Nanobody variants against a Hoeflea DUF2442 domain-containing protein

Target, the DUF2442 domain-containing protein from Hoeflea (possibly a single domain of it): MTDSFPLVDVISARPREGQVLSLTFSTGEIGEISLAKMIETGGPMVEPLRDPAVFAQVFVELGAPAWPHGFDLDAIALYIDMRDRGLLRKPAA

Starting nanobody (numbered sequentially, not by an antibody scheme): QVQLVESGGALVQPGGSLRLSCAASGFTSPFFIYRWYRQAPGKEREWVAGMLVISGGTSYEDSVKGRFTISRDDARNTVYLQMNSLKPEDTAVYYCNVGGSSEYWGQGTQVTVSS

Modelled complex:
Amino acid sequence: MTDSFPLVDVISARPREGQVLSLTFSTGEIGEISLAKMIETGGPMVEPLRDPAVFAQVFVELGAPAWPHGFDLDAIALYIDMRDRGLLRKPAA
Amino acid sequence: QVQLVESGGALVQPGGSLRLSCAASGFTSPFFIYRWYRQAPGKEREWVAGMLVISGGTSYEDSVKGRFTISRDDARNTVYLQMNSLKPEDTAVYYCNVGGSSEYWGQGTQVTVSS
Repeated sequence: MTDSFPLVDVISARPREGQVLSLTFSTGEIGEISLAKMIETGGPMVEPLRDPAVFAQVFVELGAPAWPHGFDLDAIALYIDMRDRGLLRKPAA
Repeated sequence: QVQLVESGGALVQPGGSLRLSCAASGFTSPFFIYRWYRQAPGKEREWVAGMLVISGGTSYEDSVKGRFTISRDDARNTVYLQMNSLKPEDTAVYYCNVGGSSEYWGQGTQVTVSS
């Protein structure tokens, strides 16, 4: 196992149709991740995200995707999940 | 809303052991990390250990590797930090945290390692 978690931030988080986020990380890597399963399995903090207008309000705060009602995601957790699932790429030079 | 309560801090002698607990209540996300931090007097808060919520994968700051172990009990919604071979430099207030930002903090628990 690695000695520590990668030191990454989310630089850009853009909403896409179908409860998908397009993310750019401080590593220069980019990728898309579906939040549909998280939203479906739910709880009060994710329920507002079922509304596309609310989902689209995502912004980056302190290097992580966040929403105005106070819900956020962890940039490192996203990065590791997306890397392990093969969802990250580097843009062409 | 996540509420966090740390406990288990104590005065111990060098070489001793302690287990800290962090009882978490409220919503957690598969895209969160459980983290332990510590803050010694006059110093900035520093990261100690982390555990991915979804996979249970762990990581440690270099100075605590092999001595500290993060673990969890999902049935009790509780995260632990087992601290072995304690040194005076481990003296600090220990905090647990969960989430994407530093918004979710416990009150801290004091660990003092002194002969």

All structures and binding effects described here are model predictions, and none is an experimental observation.

1. R35->K + L52->Q ranks far lower than the starting design, which remains the parent. In the parent, binder R35 in CDR1 forms a salt bridge with target D74, and binder L52 in CDR2 lies against target F5, A77 and I80. The variant has no reliable modelled pose. Lysine shortens the reach of the positive charge and glutamine brings a polar amide to a nonpolar patch, so either substitution could contribute.

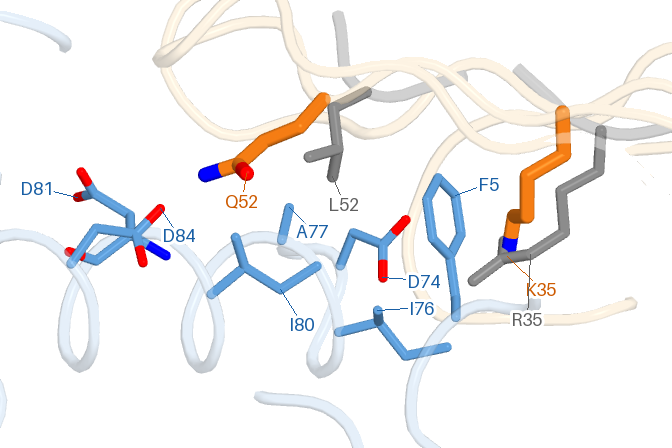
Binder R35->K + L52->Q near target F5, D74, A77 and I80, with old side chains in gray, new ones in orange and target residues in blue. Here and below, any dashes link polar atoms that lie close in one sampled model; the text counts only contacts that most of the models share.

2. P30->V is strongly disfavored by the calculation. Binder P30 in CDR1 rests on target M38, whereas the valine variant cannot be placed with confidence. Valine is also nonpolar, which suggests that the shape of proline, or its restraint on the loop backbone, matters more than hydrophobicity alone.

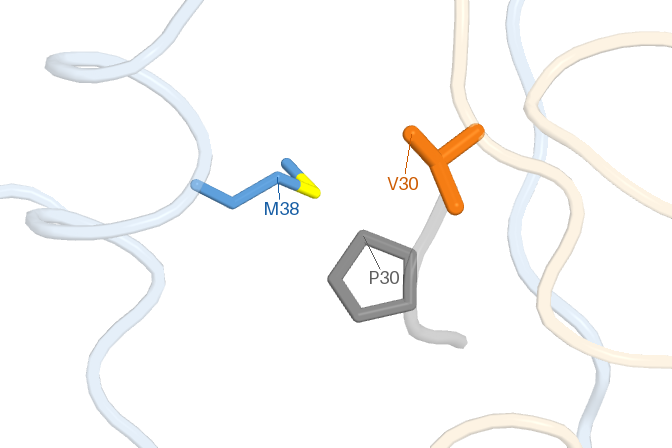
Binder P30->V beside target M38, overlaid on the parent's pose.

3. F31->N is predicted to impair binding severely. The ring of binder F31 in CDR1 sits among target I33, L35, M38, L73, L78 and D81, and its backbone hydrogen-bonds to the backbone of target D74. With asparagine, no dependable complex emerges. A small polar side chain probably cannot fill this mostly hydrophobic pocket.

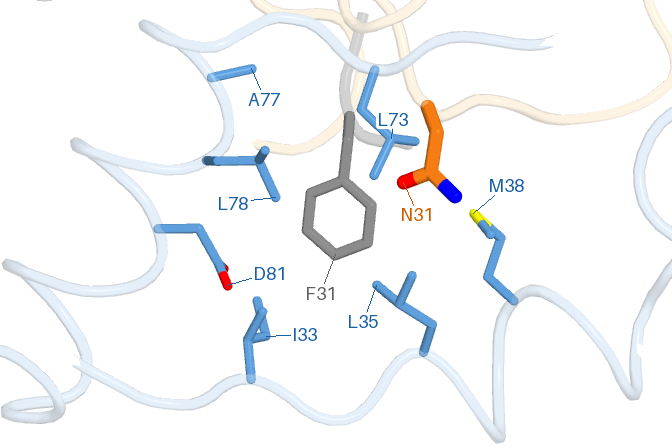
Binder F31->N among target I33, L35, M38, L73, L78 and D81, overlaid on the parent's pose.

4. I33->E underperforms the parent by a wide margin in silico. Binder I33 in CDR1 contacts target F5, D74, I76 and A77, and the binding mode becomes uncertain once it is replaced. Glutamate would put a negative charge in largely nonpolar surroundings and next to target D74, likely incurring both desolvation and repulsion.

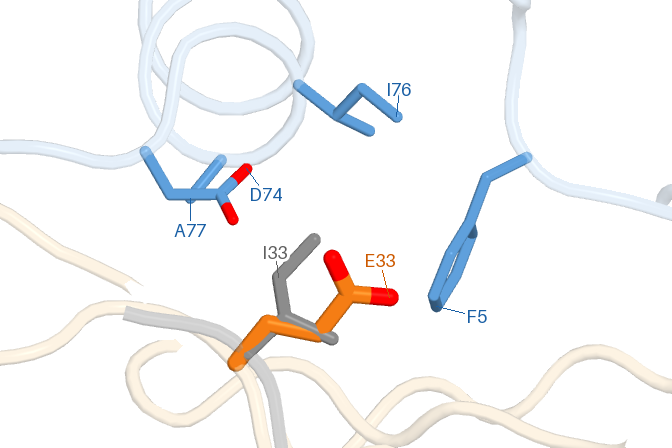
Binder I33->E with target F5, D74, I76 and A77, overlaid on the parent's pose.

5. F27->Y + Y104->H is favored by the calculation and becomes the parent. In CDR1, binder Y27 keeps the contacts of phenylalanine with target M45, V46 and F71 and also reaches target G42. In CDR3, binder Y104 hydrogen-bonds to the backbone of target G70, while H104 has no persistent partner. The broader contact at position 27 may outweigh the lost bond, but neither substitution is tested alone.

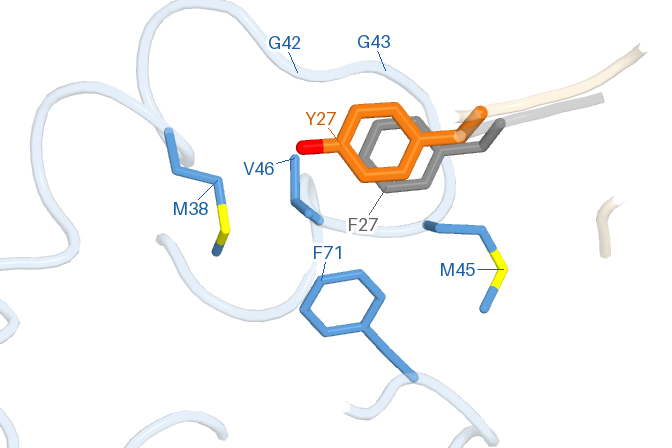
Binder F27->Y near target G42, M45, V46 and F71.

6. With S59->K, the design ranks far below the parent. Binder S59 in CDR2 sits against target F5, and the lysine variant yields no trustworthy pose. A long, charged side chain may be hard to accommodate where serine approaches the target's N-terminal segment so closely.

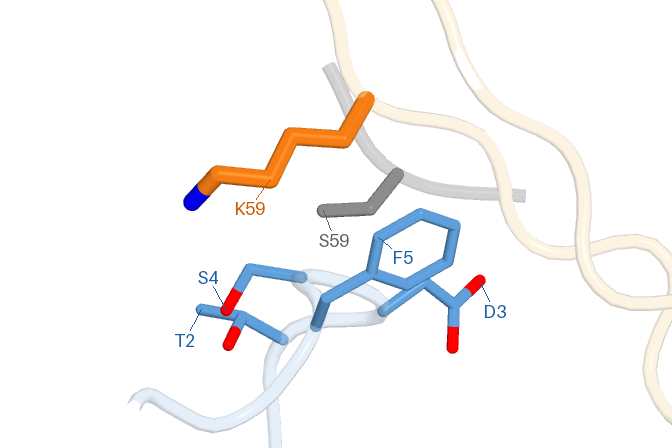
Binder S59->K beside target T2, D3, S4 and F5.

7. R35->K, now on its own, is predicted to impair binding. Binder K35 retains the salt bridge that arginine makes with target D74, so charge alone seems insufficient. The planar guanidinium group of arginine probably offers the carboxylate better reach and hydrogen-bond geometry. The loss is milder than in variant 1, hinting that L52->Q adds a cost there, although the parents differ.

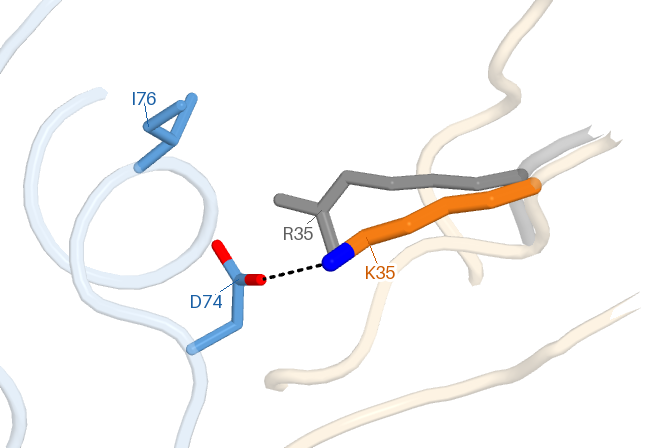
Binder R35->K with target D74 and I76.

8. L52->P + G99->D is heavily disfavored by the calculation. In the parent, binder L52 covers target F5, A77 and I80, and binder G99 in CDR3 only grazes target D74. The variant's placement is unresolved. Proline could distort CDR2 and cover less of the patch, while aspartate could repel target D74, and the two effects cannot be separated.

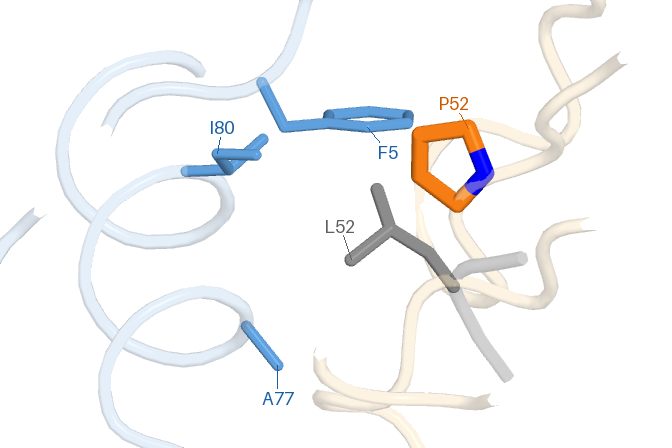
Binder L52->P with target F5, A77 and I80.

9. F31->V greatly underperforms in silico. Binder F31 occupies the pocket lined by target I33, L35, M38, L73 and L78, and valine gives no convincing bound arrangement. Taken with the asparagine result, this suggests that the pocket needs the volume of an aromatic ring as well as a nonpolar surface.

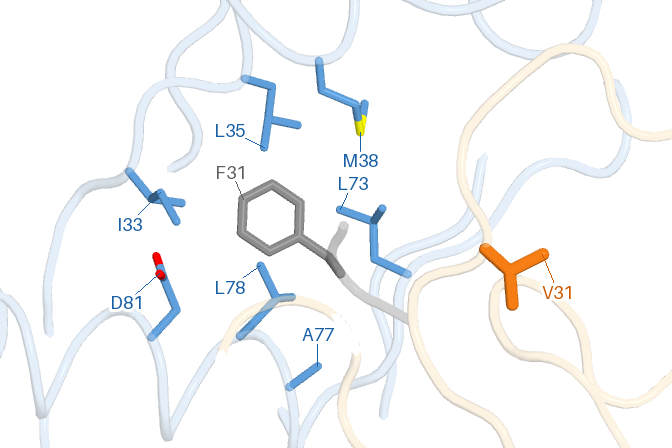
Binder F31->V among target I33, L35, M38, L73 and L78, overlaid on the parent's pose.

10. S101->L is predicted to impair binding sharply. Binder S101 in CDR3 touches target L62 and makes a backbone hydrogen bond to target D72. Leucine might seem a natural partner for target L62, yet the variant has no well-defined pose. Its bulk may displace the loop from target D72.

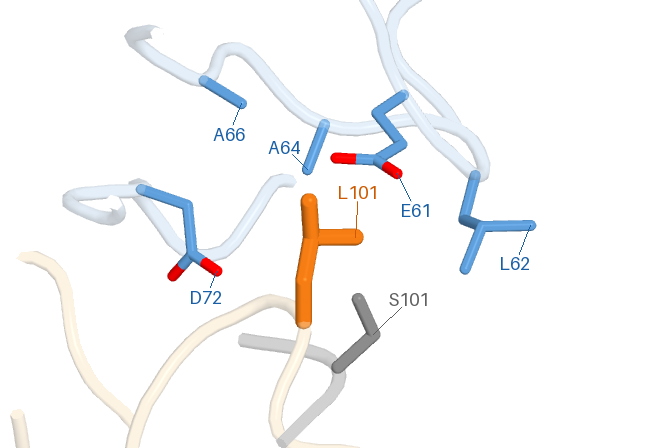
Binder S101->L near target L62, A64 and D72.

11. G57->L ranks lower than the parent. Binder G57 in CDR2 barely reaches target F5, whereas leucine packs against it. The added contact does not explain the result. One possibility is that the loop relies on the backbone freedom of glycine.

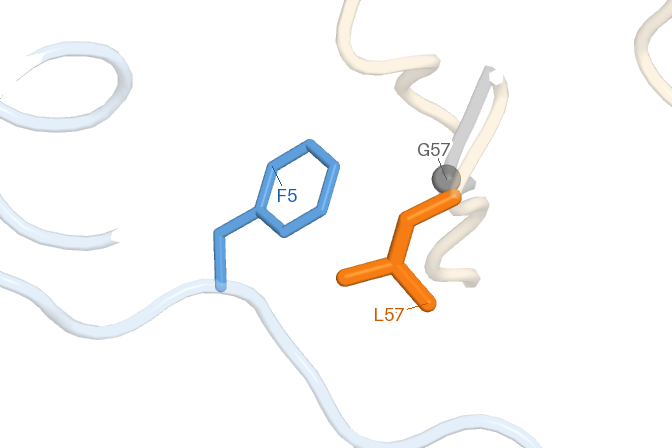
Binder G57->L beside target F5.

12. For R35->P, the predicted impairment of binding is large. Binder R35 pairs with target D74, and the proline variant cannot be positioned reliably. Proline has no charge for that salt bridge and may also disturb the local backbone, which would explain why it fares worse than lysine.

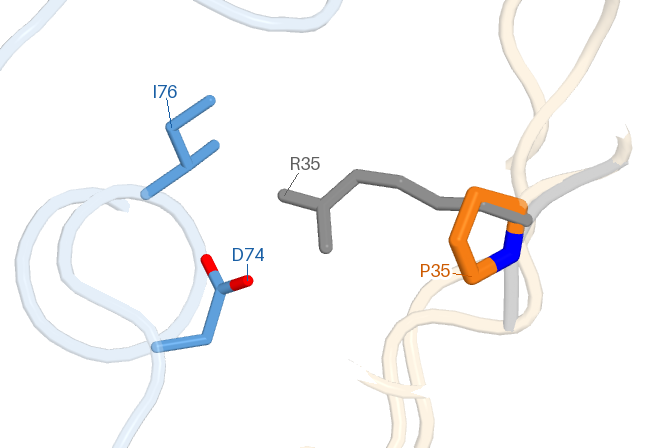
Binder R35->P with target D74 and I76, overlaid on the parent's pose.

13. F31->Y outperforms the parent in silico and is carried forward. Binder Y31 keeps the contacts with target I33, L35, L73, L78 and D81, along with the backbone hydrogen bond to target D74. It loses touch with target M38 but gains a hydrogen bond to target D81, and binder S102 gains a backbone hydrogen bond to target D72. Unlike asparagine and valine, tyrosine preserves the ring, and its hydroxyl plausibly suits the acidic edge of the pocket.

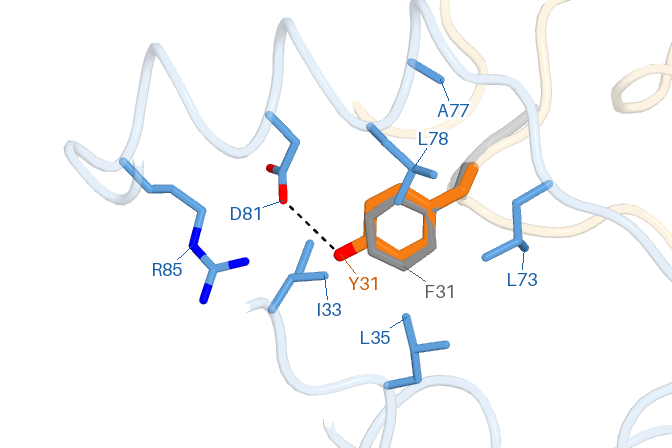
Binder F31->Y among target I33, L35, L73, L78, D81 and R85.

14. P30->Y is disfavored by the calculation. Binder Y30 lies against target K37 instead of M38, and binder Y31 picks up a contact with target A77. As with valine, the cost may come from losing the fit or rigidity of proline, which the new contacts apparently do not repay.

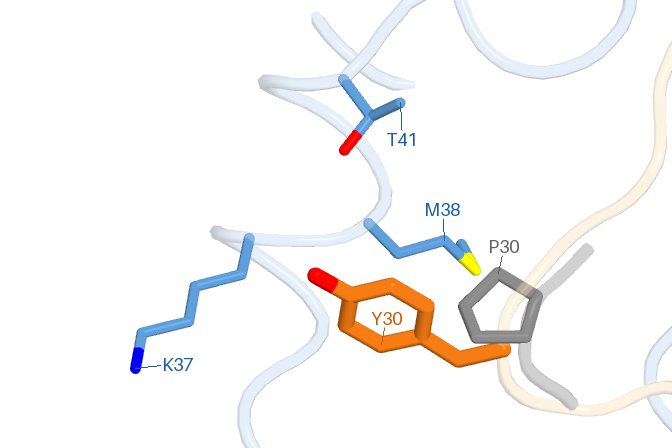
Binder P30->Y near target K37, M38 and T41.

15. I33->L ranks much lower than the parent. Binder L33 still meets target F5, D74 and I76 but no longer contacts A77. Leucine and isoleucine differ only in where the side chain branches, so this site appears to select for precise shape.

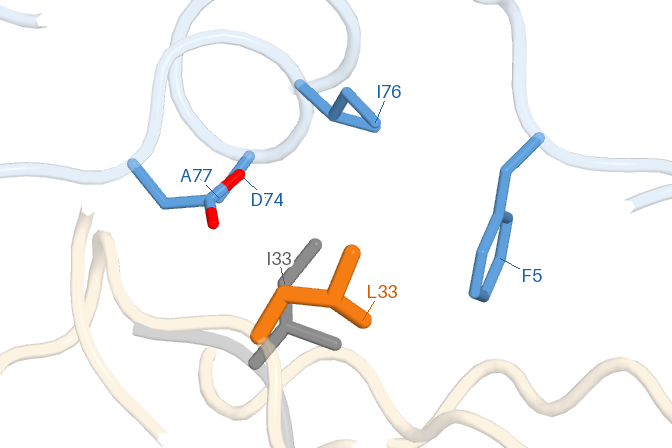
Binder I33->L with target F5, D74, I76 and A77.

16. With F32->N, the design underperforms in silico. Binder F32 in CDR1 packs against target F71, while asparagine merely brushes target D72, D74 and A77. Nearby, binder Y31 regains target M38 but loses its hydrogen bond to target D81, and binder I33 loses target A77. The ring at position 32 probably helps to position its neighbors in addition to making its own contact.

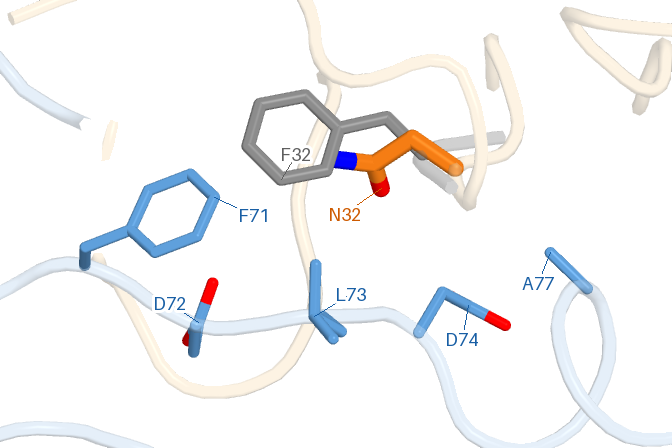
Binder F32->N near target F71, D72, D74 and A77.

17. T28->I is predicted to improve binding, and this variant becomes the parent. Neither threonine nor isoleucine at this CDR1 position holds a lasting contact with the target. Elsewhere, binder S59 gains a hydrogen bond to the backbone of target D3. Local contacts do not explain the gain, though an indirect effect on loop conformation is possible.

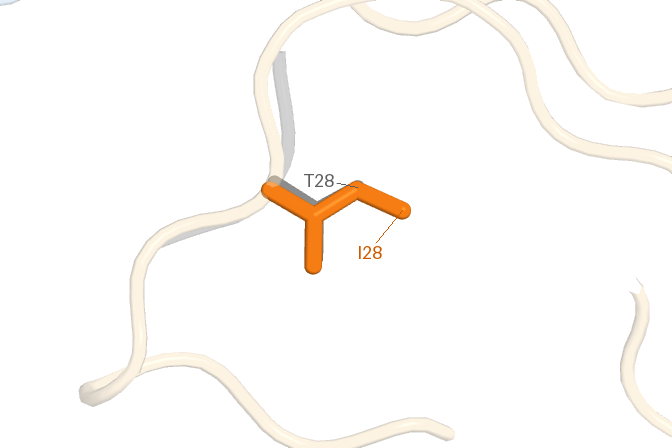
Binder T28->I, with no target residue close enough to be drawn.

18. P30->R + I33->L is strongly disfavored by the calculation. Where binder P30 rests on target M38, arginine only skims target K37 and M38, and binder L33 again lacks the contact with target A77. Because I33->L alone carries a large penalty in variant 15, the share due to arginine is unknown.

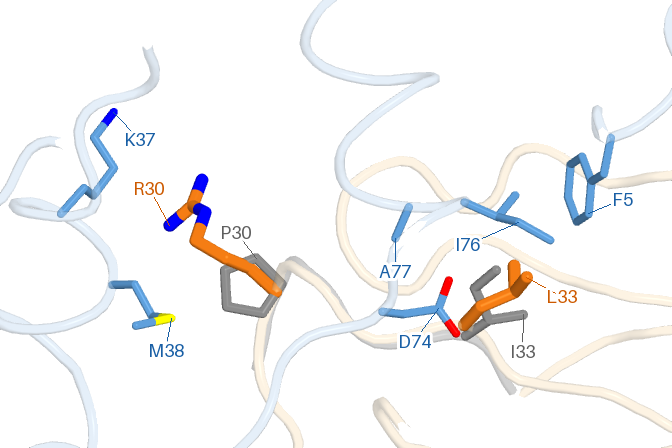
Binder P30->R + I33->L with target F5, K37, M38, D74, I76 and A77.

19. I33->L + G99->R ranks lower than the parent. Binder R99 replaces the glancing contact of glycine on target D74 with a salt bridge to target D72 and a hydrogen bond to the backbone of target G70. Binder W47 also gains a contact with target T2. However, binder L33 misses target A77, and binder S59 loses its contact with target S4 and its hydrogen bonds to the backbone of target D3 and F5. The drop is smaller than for I33->L alone, so arginine may partly compensate, but the parents differ and G99->R is not tested separately.

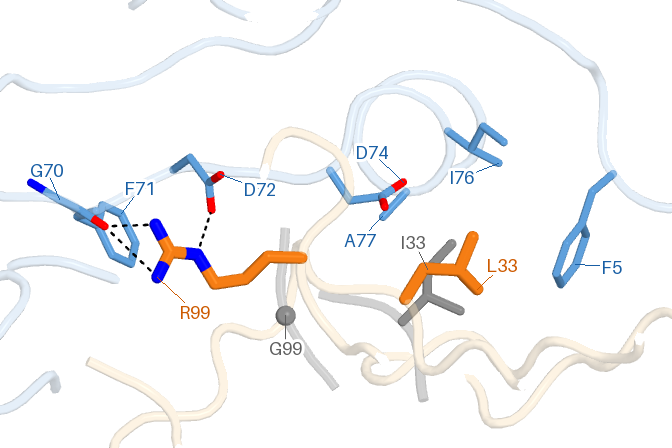
Binder I33->L + G99->R with target F5, G70, D72, D74, I76 and A77.

The best design is variant 17, which carries F27->Y + T28->I + F31->Y + Y104->H. It ranks far higher than the starting nanobody, and its interface is predicted with confidence.

Final sequence: QVQLVESGGALVQPGGSLRLSCAASGYISPYFIYRWYRQAPGKEREWVAGMLVISGGTSYEDSVKGRFTISRDDARNTVYLQMNSLKPEDTAVYYCNVGGSSEHWGQGTQVTVSS

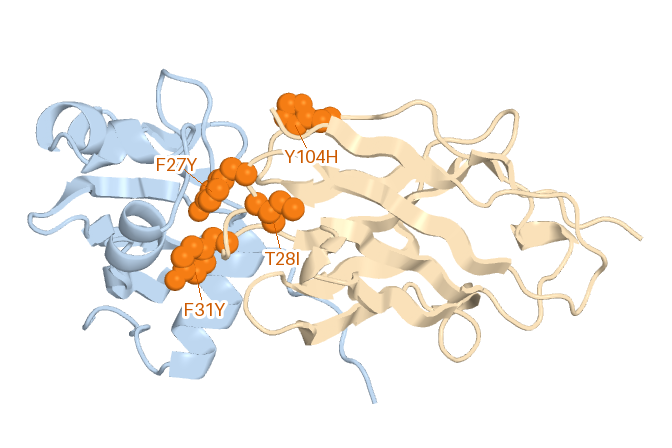
The whole final complex, with the target in pale blue, the binder in pale orange and the side chains that differ from the start as orange spheres.

Against this target, the predictions favor an interface carried mainly by aromatic and closely fitted nonpolar residues in CDR1. Binder position 31 calls for an aromatic ring in the pocket of target I33, L35, L73 and L78. Tyrosine does best among the residues tried, although its hydrogen bond to target D81 does not persist in the final model. Binder Y27 covers target G42, M45, V46 and F71, and binder S29 and F32 also meet F71. Proline is preferred at binder position 30 against target M38, and isoleucine at binder position 33 against target F5, I76 and A77. Binder I28 is favored without a steady contact of its own.

Around this core, the predictions favor arginine at binder position 35 to pair with target D74. They also support keeping binder L52 on the nonpolar patch of target F5, A77 and I80, though its replacements are tested only in pairs. Small residues suit the edges, with binder G57 and S59 near the target's N-terminal segment and binder S101 and S102 hydrogen-bonding to target D72. The substitutions to avoid in the binder are those that remove the rings at 31 or 32, replace P30 or R35, alter the branching or charge at 33, or add bulk at 57, 59 or 101. An extra contact is not enough by itself to improve predicted binding.